Side-chain swaps in an antibody Fv against a T9SS sorting domain-containing protein

The target is the T9SS type A sorting domain-containing protein of Phaeodactylibacter sp., possibly a single domain of it: RHLTVAWAGAVPTGTGHFTLSNMQGQAVWSVTKPSAPEVPLQLPELLPGVYALRVEVEGQIWVERVVIK

The starting Fv, with heavy (HC) and light (LC) chains each numbered sequentially, is: VH: QVQLLESGAVLARPGTSVKISCKASGFTSKYRIIHWVKQRPGQGLEWIGGNDQVFEIAMYDPKFQGRVTITADTSTSTVFMELSSLRSEDTAVYYCAREQFMGLGYWGQGTLVTVSS VL: DIQMTQSPSSLSASVGDRVTITCKASQDISNYLSWYQQKPEKAPKSLIYYADKLADGVPSRFSGSGSGTDYTLTISSLQPEDFATYYCLQYLQPPRTFGGGTKVEIK

The two are predicted to dock like this:
Amino acid sequence: RHLTVAWAGAVPTGTGHFTLSNMQGQAVWSVTKPSAPEVPLQLPELLPGVYALRVEVEGQIWVERVVIK
Amino acid sequence: QVQLLESGAVLARPGTSVKISCKASGFTSKYRIIHWVKQRPGQGLEWIGGNDQVFEIAMYDPKFQGRVTITADTSTSTVFMELSSLRSEDTAVYYCAREQFMGLGYWGQGTLVTVSS
Amino acid sequence: DIQMTQSPSSLSASVGDRVTITCKASQDISNYLSWYQQKPEKAPKSLIYYADKLADGVPSRFSGSGSGTDYTLTISSLQPEDFATYYCLQYLQPPRTFGGGTKVEIK
Repeated sequence: RHLTVAWAGAVPTGTGHFTLSNMQGQAVWSVTKPSAPEVPLQLPELLPGVYALRVEVEGQIWVERVVIK
Repeated sequence: QVQLLESGAVLARPGTSVKISCKASGFTSKYRIIHWVKQRPGQGLEWIGGNDQVFEIAMYDPKFQGRVTITADTSTSTVFMELSSLRSEDTAVYYCAREQFMGLGYWGQGTLVTVSS
Repeated sequence: DIQMTQSPSSLSASVGDRVTITCKASQDISNYLSWYQQKPEKAPKSLIYYADKLADGVPSRFSGSGSGTDYTLTISSLQPEDFATYYCLQYLQPPRTFGGGTKVEIK
């Protein structure tokens, strides 16, 4: 399964840390990737459900809801 | 100059509530995940909870569930922890910590809460 | 809850010694483990995250290792400023749980 993170505004310049957690707050996957206007993420096989994606770059954190079907 | 500044020491009576603050400065991020950690005198560290900005509620250790509430005021870059129904065992230093790489990267100086019988 | 068993609870060491502190998790925590240093009456300071990654500004004499349930903090050559209490923390899942701490004292 693939997910792409795209920046609506200015693209951060630092290394990005990406972490996926389930609804119980358990971390299920992490990766480090360079910043880019679009960052493709190759997710592991996950149970269907709602997940939180944390993205941390240069001390800034974004959190997005991800639904796996 | 990244800093987490906590509110001053509190003396409280059993059965009352306390609300302590953690003001973040020097961070460029508009999102802050703040955790709270308890340390009783001479004891180790104990995680209380942290805010969860995706699932709409903070997550708490079950030992504190129902007595602790973590809230935020983004306009002042301040996170609050309110602990109710205070007991003598709540006498402790309470640290706030900002999440970094999922761990606890930056720490406040601690707030001493004393619950007098 | 994931229990973290930290050992030893205390140790005595001299400047220049190699110090090893261990944490054992009650289940696989997949490297979601951090290490902290705390000096008396001070806030903890982050040393290691994700089992083996050095936090910014931490001297290279500190290193982390391990996987699964068994994790180790190593100080390769103890310095006077390293006498402190050290804690591990698992953050794989809530509740996040600390080890009981290891006090490193002057011999």

All structures and binding effects described here are computed, not measured.

The first trial is HC M102E, in CDR-H3, where methionine rests against target Thr19 and Arg54. Put simply, the swap is predicted to make the binder stick less tightly. No reliable pose emerges. Despite the nearby arginine, a charged carboxylate is probably a poor substitute for nonpolar packing.

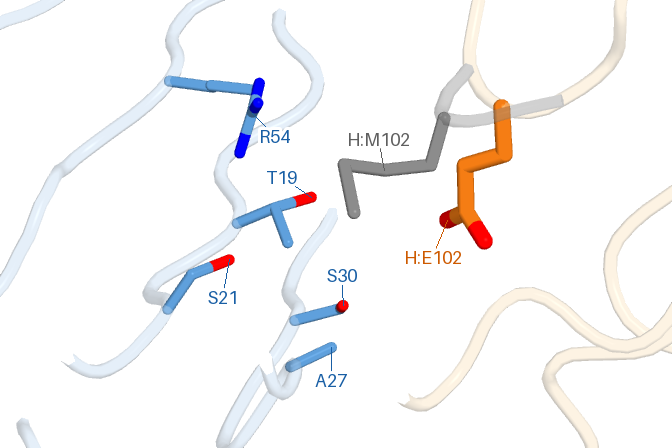
HC M102E overlaid on the earlier pose near target Thr19 and Arg54, with the old side chain gray, the new one orange and target residues blue. In every panel, a dashed line is a polar contact in that particular model; the text follows the consensus of the predictions, so the two can differ.

HC F55Y alters a CDR-H2 ring that lies against target Met23, Val50, Tyr51 and Ala52. Should it be adopted, the target is expected to be held far more weakly. The variant cannot be placed with confidence. Tyrosine adds only a hydroxyl, which suggests that this largely nonpolar patch lacks room or a partner for it.

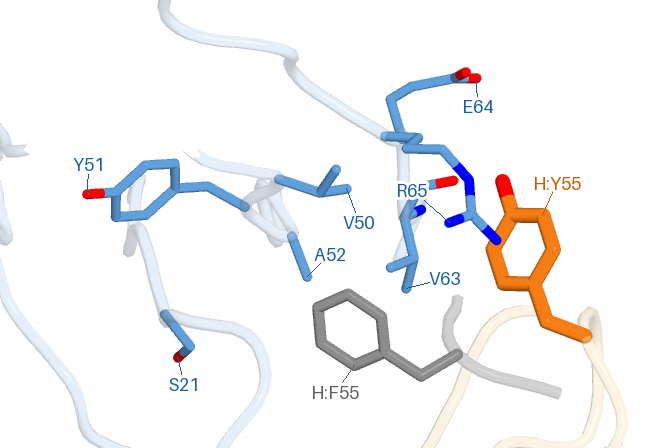
HC F55Y overlaid on the earlier pose near target Val50, Tyr51 and Ala52.

HC V54A shortens the neighboring valine, which touches target Ala52, Val63 and Arg65 and hydrogen-bonds to Arg65 through its backbone. The predicted result is a loss in affinity. The pose becomes uncertain, plausibly because alanine leaves the space over these strand residues underfilled.

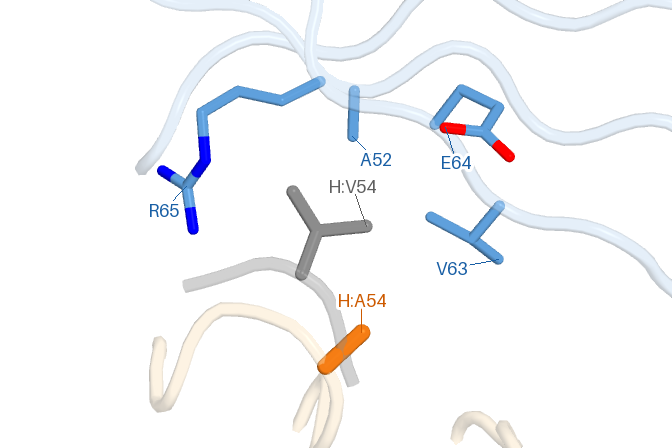
HC V54A with target Ala52, Val63 and Arg65.

LC Y32H replaces a CDR-L1 tyrosine that contacts target Ala27 and hydrogen-bonds to Ser30. The swap weakens predicted binding. No dependable complex results; the shorter histidine may be unable to supply both the packing and the hydrogen bond.

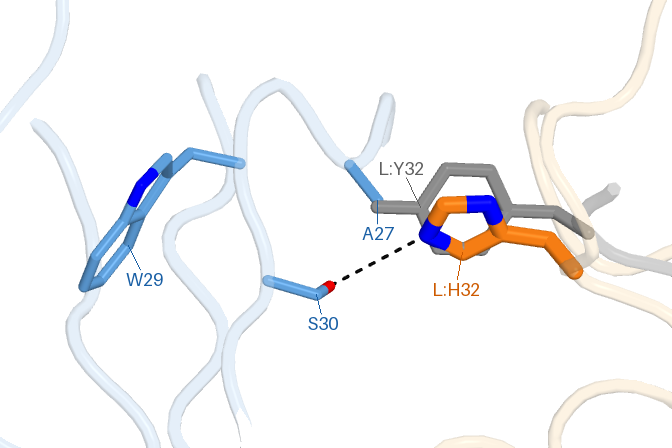
LC Y32H with target Ala27, Trp29 and Ser30.

HC I33P changes a CDR-H1 isoleucine that only grazes target Arg54 and Val63. Provided the proline is present, the binder's modelled hold loosens. Its placement is unresolved. Proline offers less reach and restricts the backbone, and either effect could be responsible.

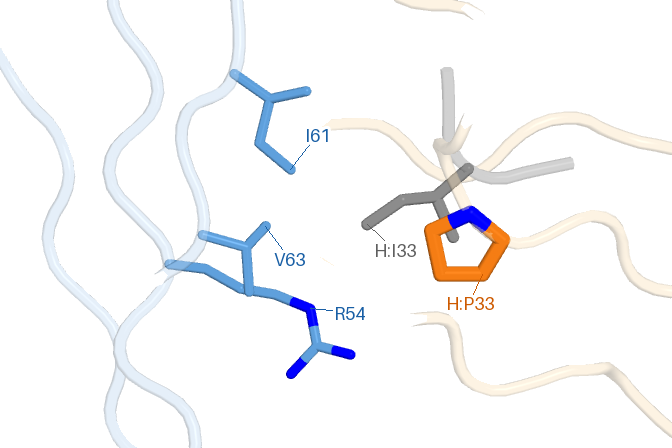
HC I33P with target Arg54, Ile61 and Val63.

LC Y49H concerns a framework tyrosine with no lasting target contact. In short, the binder is predicted to stick about as before. Histidine also stays clear of the target, which fits the neutral result, although LC Tyr32 gains packing against target Ser30. The swap is not kept.

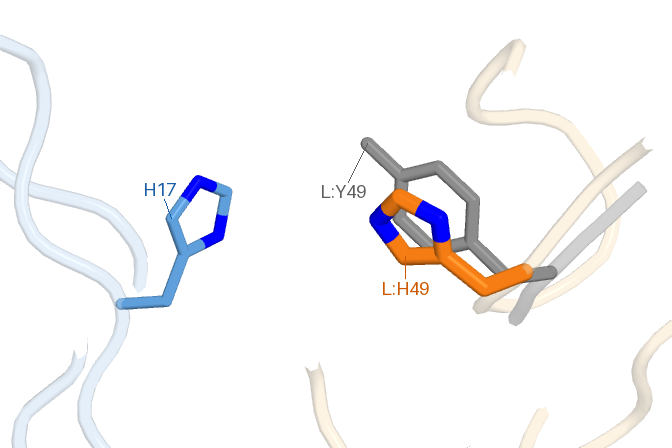
LC Y49H with target His17.

LC P94G removes a CDR-L3 proline that sits against Gln24 and Gly25 in a target loop. Should it be adopted, the computed hold is much weaker. There is no trustworthy pose. Glycine gives up both the ring's contact surface and its rigidity, probably leaving CDR-L3 less well shaped for that loop.

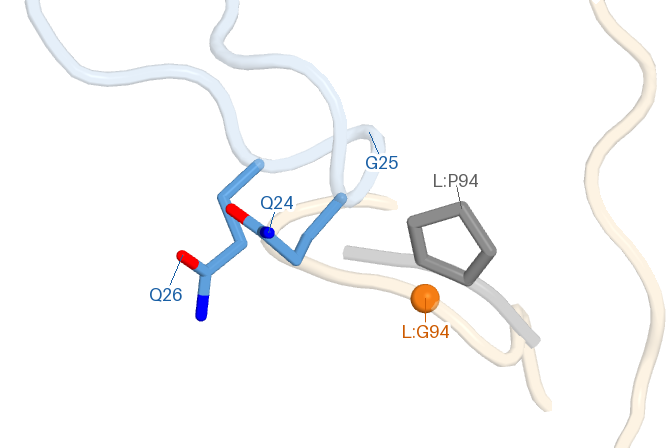
LC P94G with target Gln24, Gly25 and Gln26.

LC Y49V returns to the framework tyrosine that lacks a steady contact. The prediction points to a loss in affinity. The pose is uncertain, and direct contacts do not explain the result. Since histidine is tolerated, a ring here may help support the neighboring binder loops.

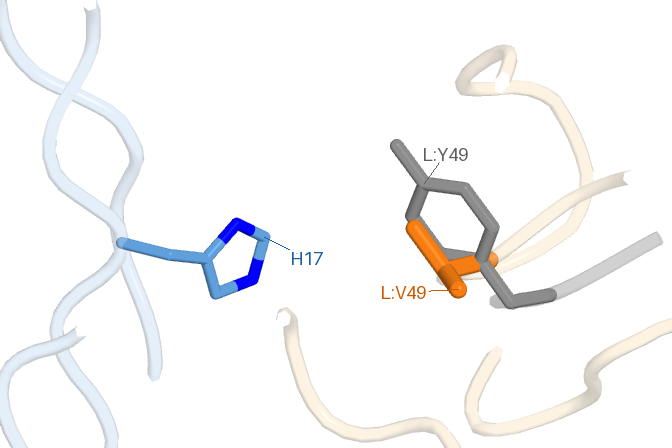
LC Y49V with target His17.

LC L92K changes a CDR-L3 leucine that leans on target Gln26 and shares a backbone-to-backbone hydrogen bond with Ala27. The swap improves predicted binding and is carried forward in the best design so far. Lysine loses the Gln26 packing but keeps the backbone bond and adds a side-chain hydrogen bond to the Ala27 backbone. Elsewhere, LC Tyr32 gains contact with target Ser30, and LC Tyr49 with target His17. A long donor probably suits this exposed stretch of backbone better than a hydrocarbon.

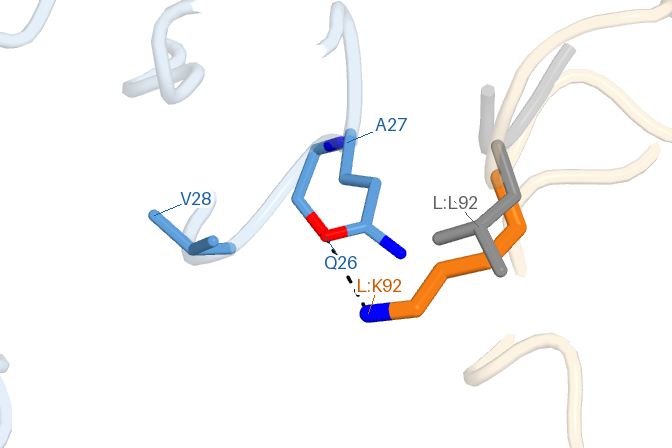
LC L92K with target Gln26, Ala27 and Val28.

LC K92N replaces that lysine, with its hydrogen bonds to target Ala27. Provided asparagine is present, the hold is expected to loosen sharply. No convincing pose is found. Asparagine can also donate hydrogen bonds, so lysine's length or charge is likely what matters.

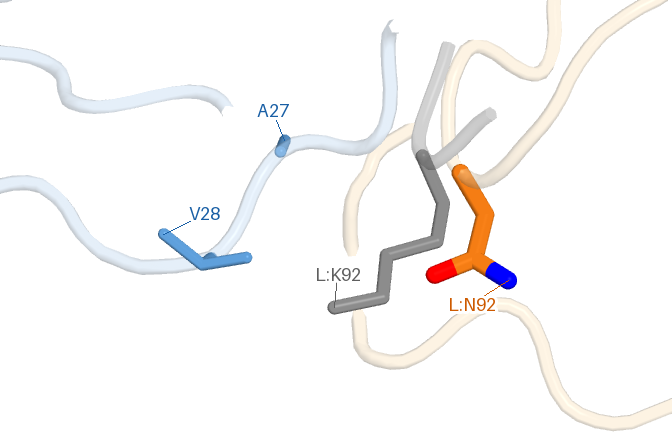
LC K92N with target Ala27 and Val28.

HC R98I changes a CDR-H3 arginine that, in the best design so far, forms a salt bridge with target Glu56 and lies against Ile61. In plain terms, the binder is predicted to stick less tightly. The binding geometry is unsettled. Isoleucine can pack but cannot pair with a carboxylate, so the lost polar interaction is a likely cause.

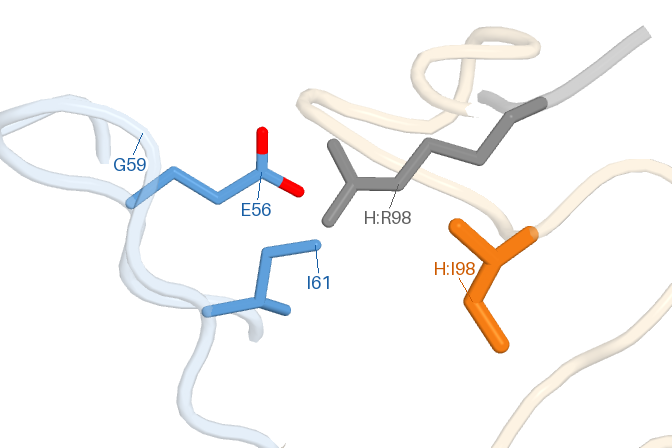
HC R98I with target Glu56, Gly59 and Ile61.

HC I57L alters a CDR-H2 residue that makes no consistent target contact. Should it be adopted, the target is expected to be held about equally tightly. Leucine makes none either, as might be expected of a similar side chain, while HC Ser29 loses its packing on target Ile61. Isoleucine stays.

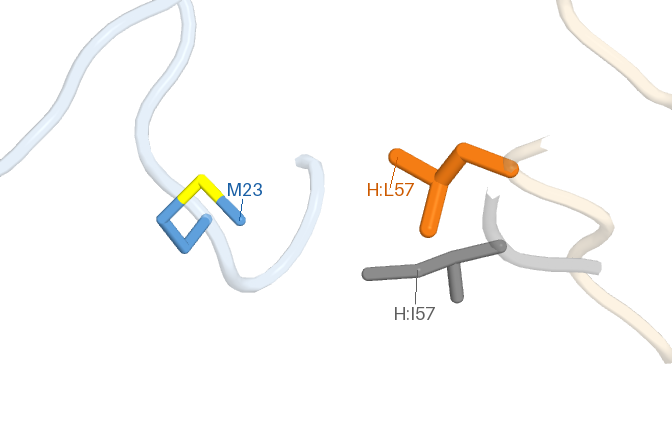
HC I57L with target Met23.

HC M102Y revisits the CDR-H3 methionine, which now touches target Thr19 and Ala27. The computed result is a large loss in affinity. The variant has no well-defined pose. With glutamate also disfavored, the site appears to suit a flexible nonpolar chain better than a charge or a bulky ring.

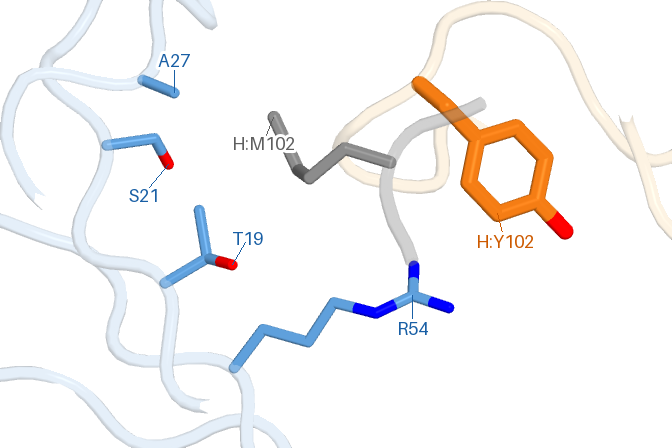
HC M102Y with target Thr19, Ser21, Ala27 and Arg54.

HC Y31R replaces a CDR-H1 tyrosine that touches target Trp62 in the starting design and Val63 at this stage. The swap strengthens predicted binding and joins LC L92K in the best design so far. Arginine lies against target Ile61, and HC Met102 regains contact with target Arg54. Packing is lost between HC Ser29 and target Ile61 and between LC Tyr49 and target His17. The flexible chain may let the binder seat better, but no salt bridge appears and the contacts do not clearly explain the gain.

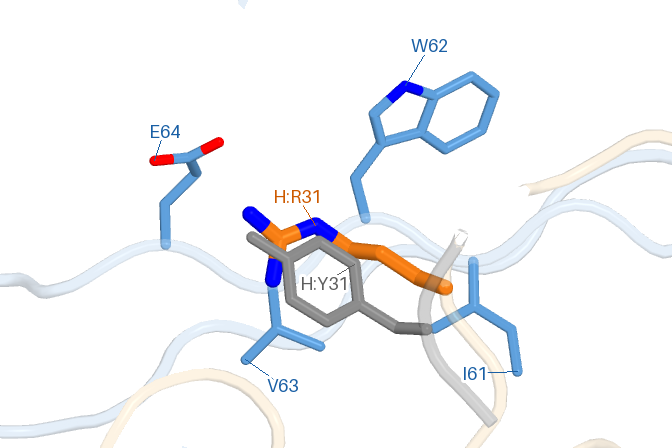
HC Y31R with target Ile61, Trp62, Val63 and Glu64.

HC E99Q neutralizes the CDR-H3 glutamate that forms a salt bridge with target Arg54. With glutamine present, the modelled hold loosens greatly. The complex is no longer reliably placed. Because the side chains are nearly the same size, the negative charge is probably the important feature.

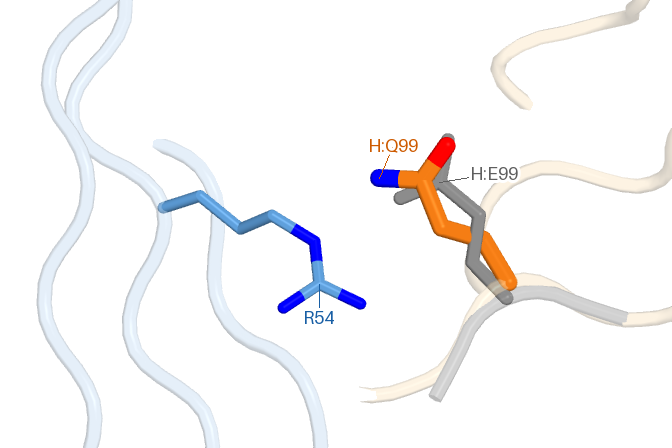
HC E99Q overlaid on the earlier pose near target Arg54.

LC Q93H changes a CDR-L3 glutamine that both packs against and hydrogen-bonds to target Gln26. Put simply, the binder is predicted to stick far less tightly. Histidine nevertheless makes the same kinds of contact with Gln26, so the contacts leave the drop unexplained.

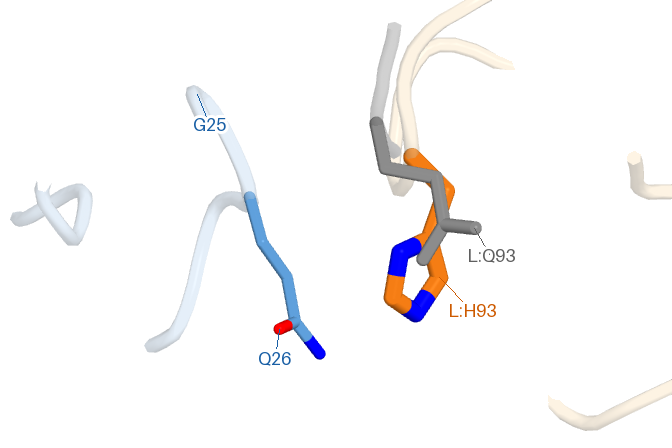
LC Q93H with target Gly25 and Gln26.

HC S29A removes the hydroxyl from a CDR-H1 serine that touches target Gln60 and hydrogen-bonds to the Ile61 backbone. Should it be adopted, the predicted hold is about the same. Alanine keeps no steady contact, and HC Arg31 loses its packing on target Ile61, suggesting that these interactions contribute little. Serine is retained.

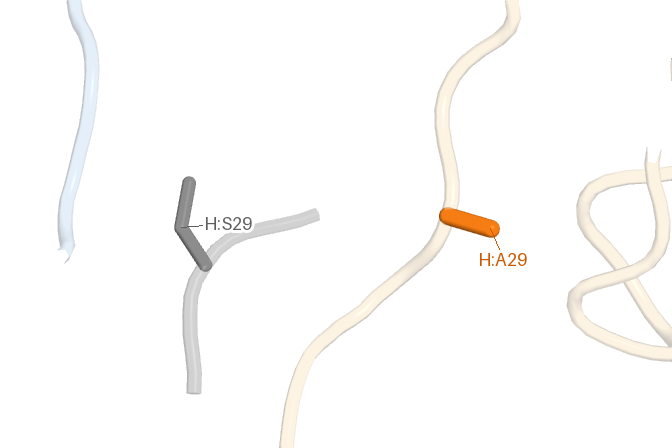
HC S29A, with the earlier binder overlaid on the new pose and no target residue near enough to draw.

HC I33F enlarges the CDR-H1 isoleucine, which now just brushes target Arg54 and Ile61. The prediction is a gain in affinity, and the swap is kept. Phenylalanine packs against target Ile61 and Val63. The HC Thr28 backbone gains a hydrogen bond to target Gln60, while packing is lost between HC Ser29 and Gln60 and between HC Arg31 and Ile61. The ring probably covers a hydrophobic patch that isoleucine and proline cannot fill.

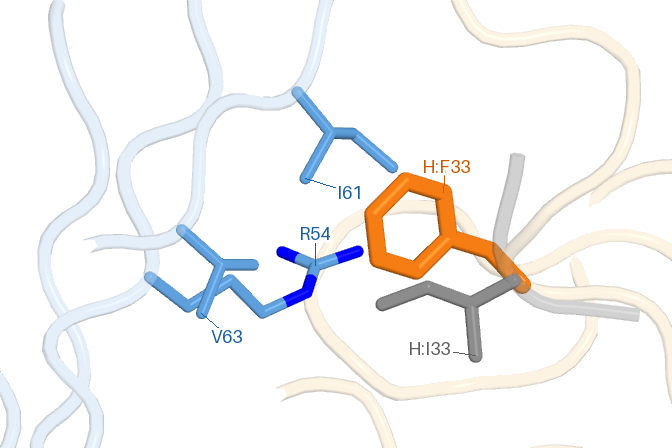
HC I33F with target Arg54, Ile61 and Val63.

The best design overall combines LC L92K, HC Y31R and HC I33F. It is predicted to bind far better than the starting design, with moderate confidence in the modelled interface. Its sequence is: VH: QVQLLESGAVLARPGTSVKISCKASGFTSKRRFIHWVKQRPGQGLEWIGGNDQVFEIAMYDPKFQGRVTITADTSTSTVFMELSSLRSEDTAVYYCAREQFMGLGYWGQGTLVTVSS VL: DIQMTQSPSSLSASVGDRVTITCKASQDISNYLSWYQQKPEKAPKSLIYYADKLADGVPSRFSGSGSGTDYTLTISSLQPEDFATYYCLQYKQPPRTFGGGTKVEIK

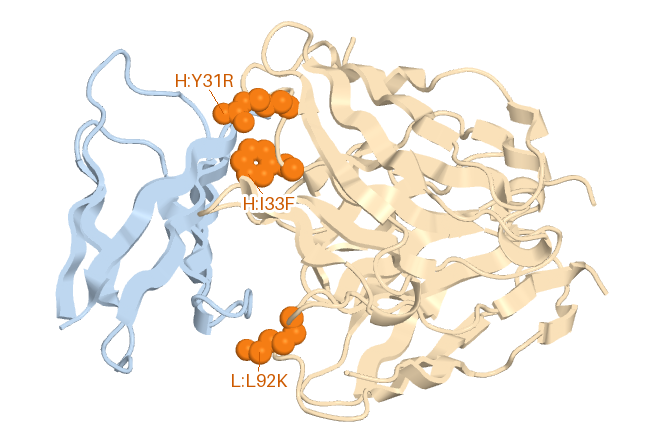
The final complex, with the target pale blue, the binder pale orange and side chains that differ from the start shown as orange spheres.

On the target's strands, the predictions favor nonpolar packing around a charge pair. HC Glu99 supplies the acid for target Arg54, with flexible HC Met102 against Thr19 and Arg54. HC Phe33 covers target Ile61 and Val63, HC Val54 meets Ala52, and HC Phe55 reaches Met23 in the adjoining loop. Arginine is favored at HC 98, which ends up contacting target Gly59 and Ile61, and at HC 31, for less clear reasons. HC Phe101 contacts target His17 and Glu56 but is untested.

Along the target segment from Gly25 to Ser30, the predictions favor hydrogen bonding and a well-shaped loop: a long donor at LC 92 for the Ala27 backbone, glutamine at LC 93 for Gln26, proline at LC 94 against Gly25, and tyrosine at LC 32 for Ser30. They disfavor neutralizing HC 98 or 99, adding a hydroxyl at HC 55, putting an acid or a ring at HC 102, and placing proline at HC 33, histidine at LC 93 or valine at LC 49. Smaller side chains at HC 54 and LC 32, 92 and 94 also fare worse, whereas HC 29 and 57 tolerate the conservative swaps tried.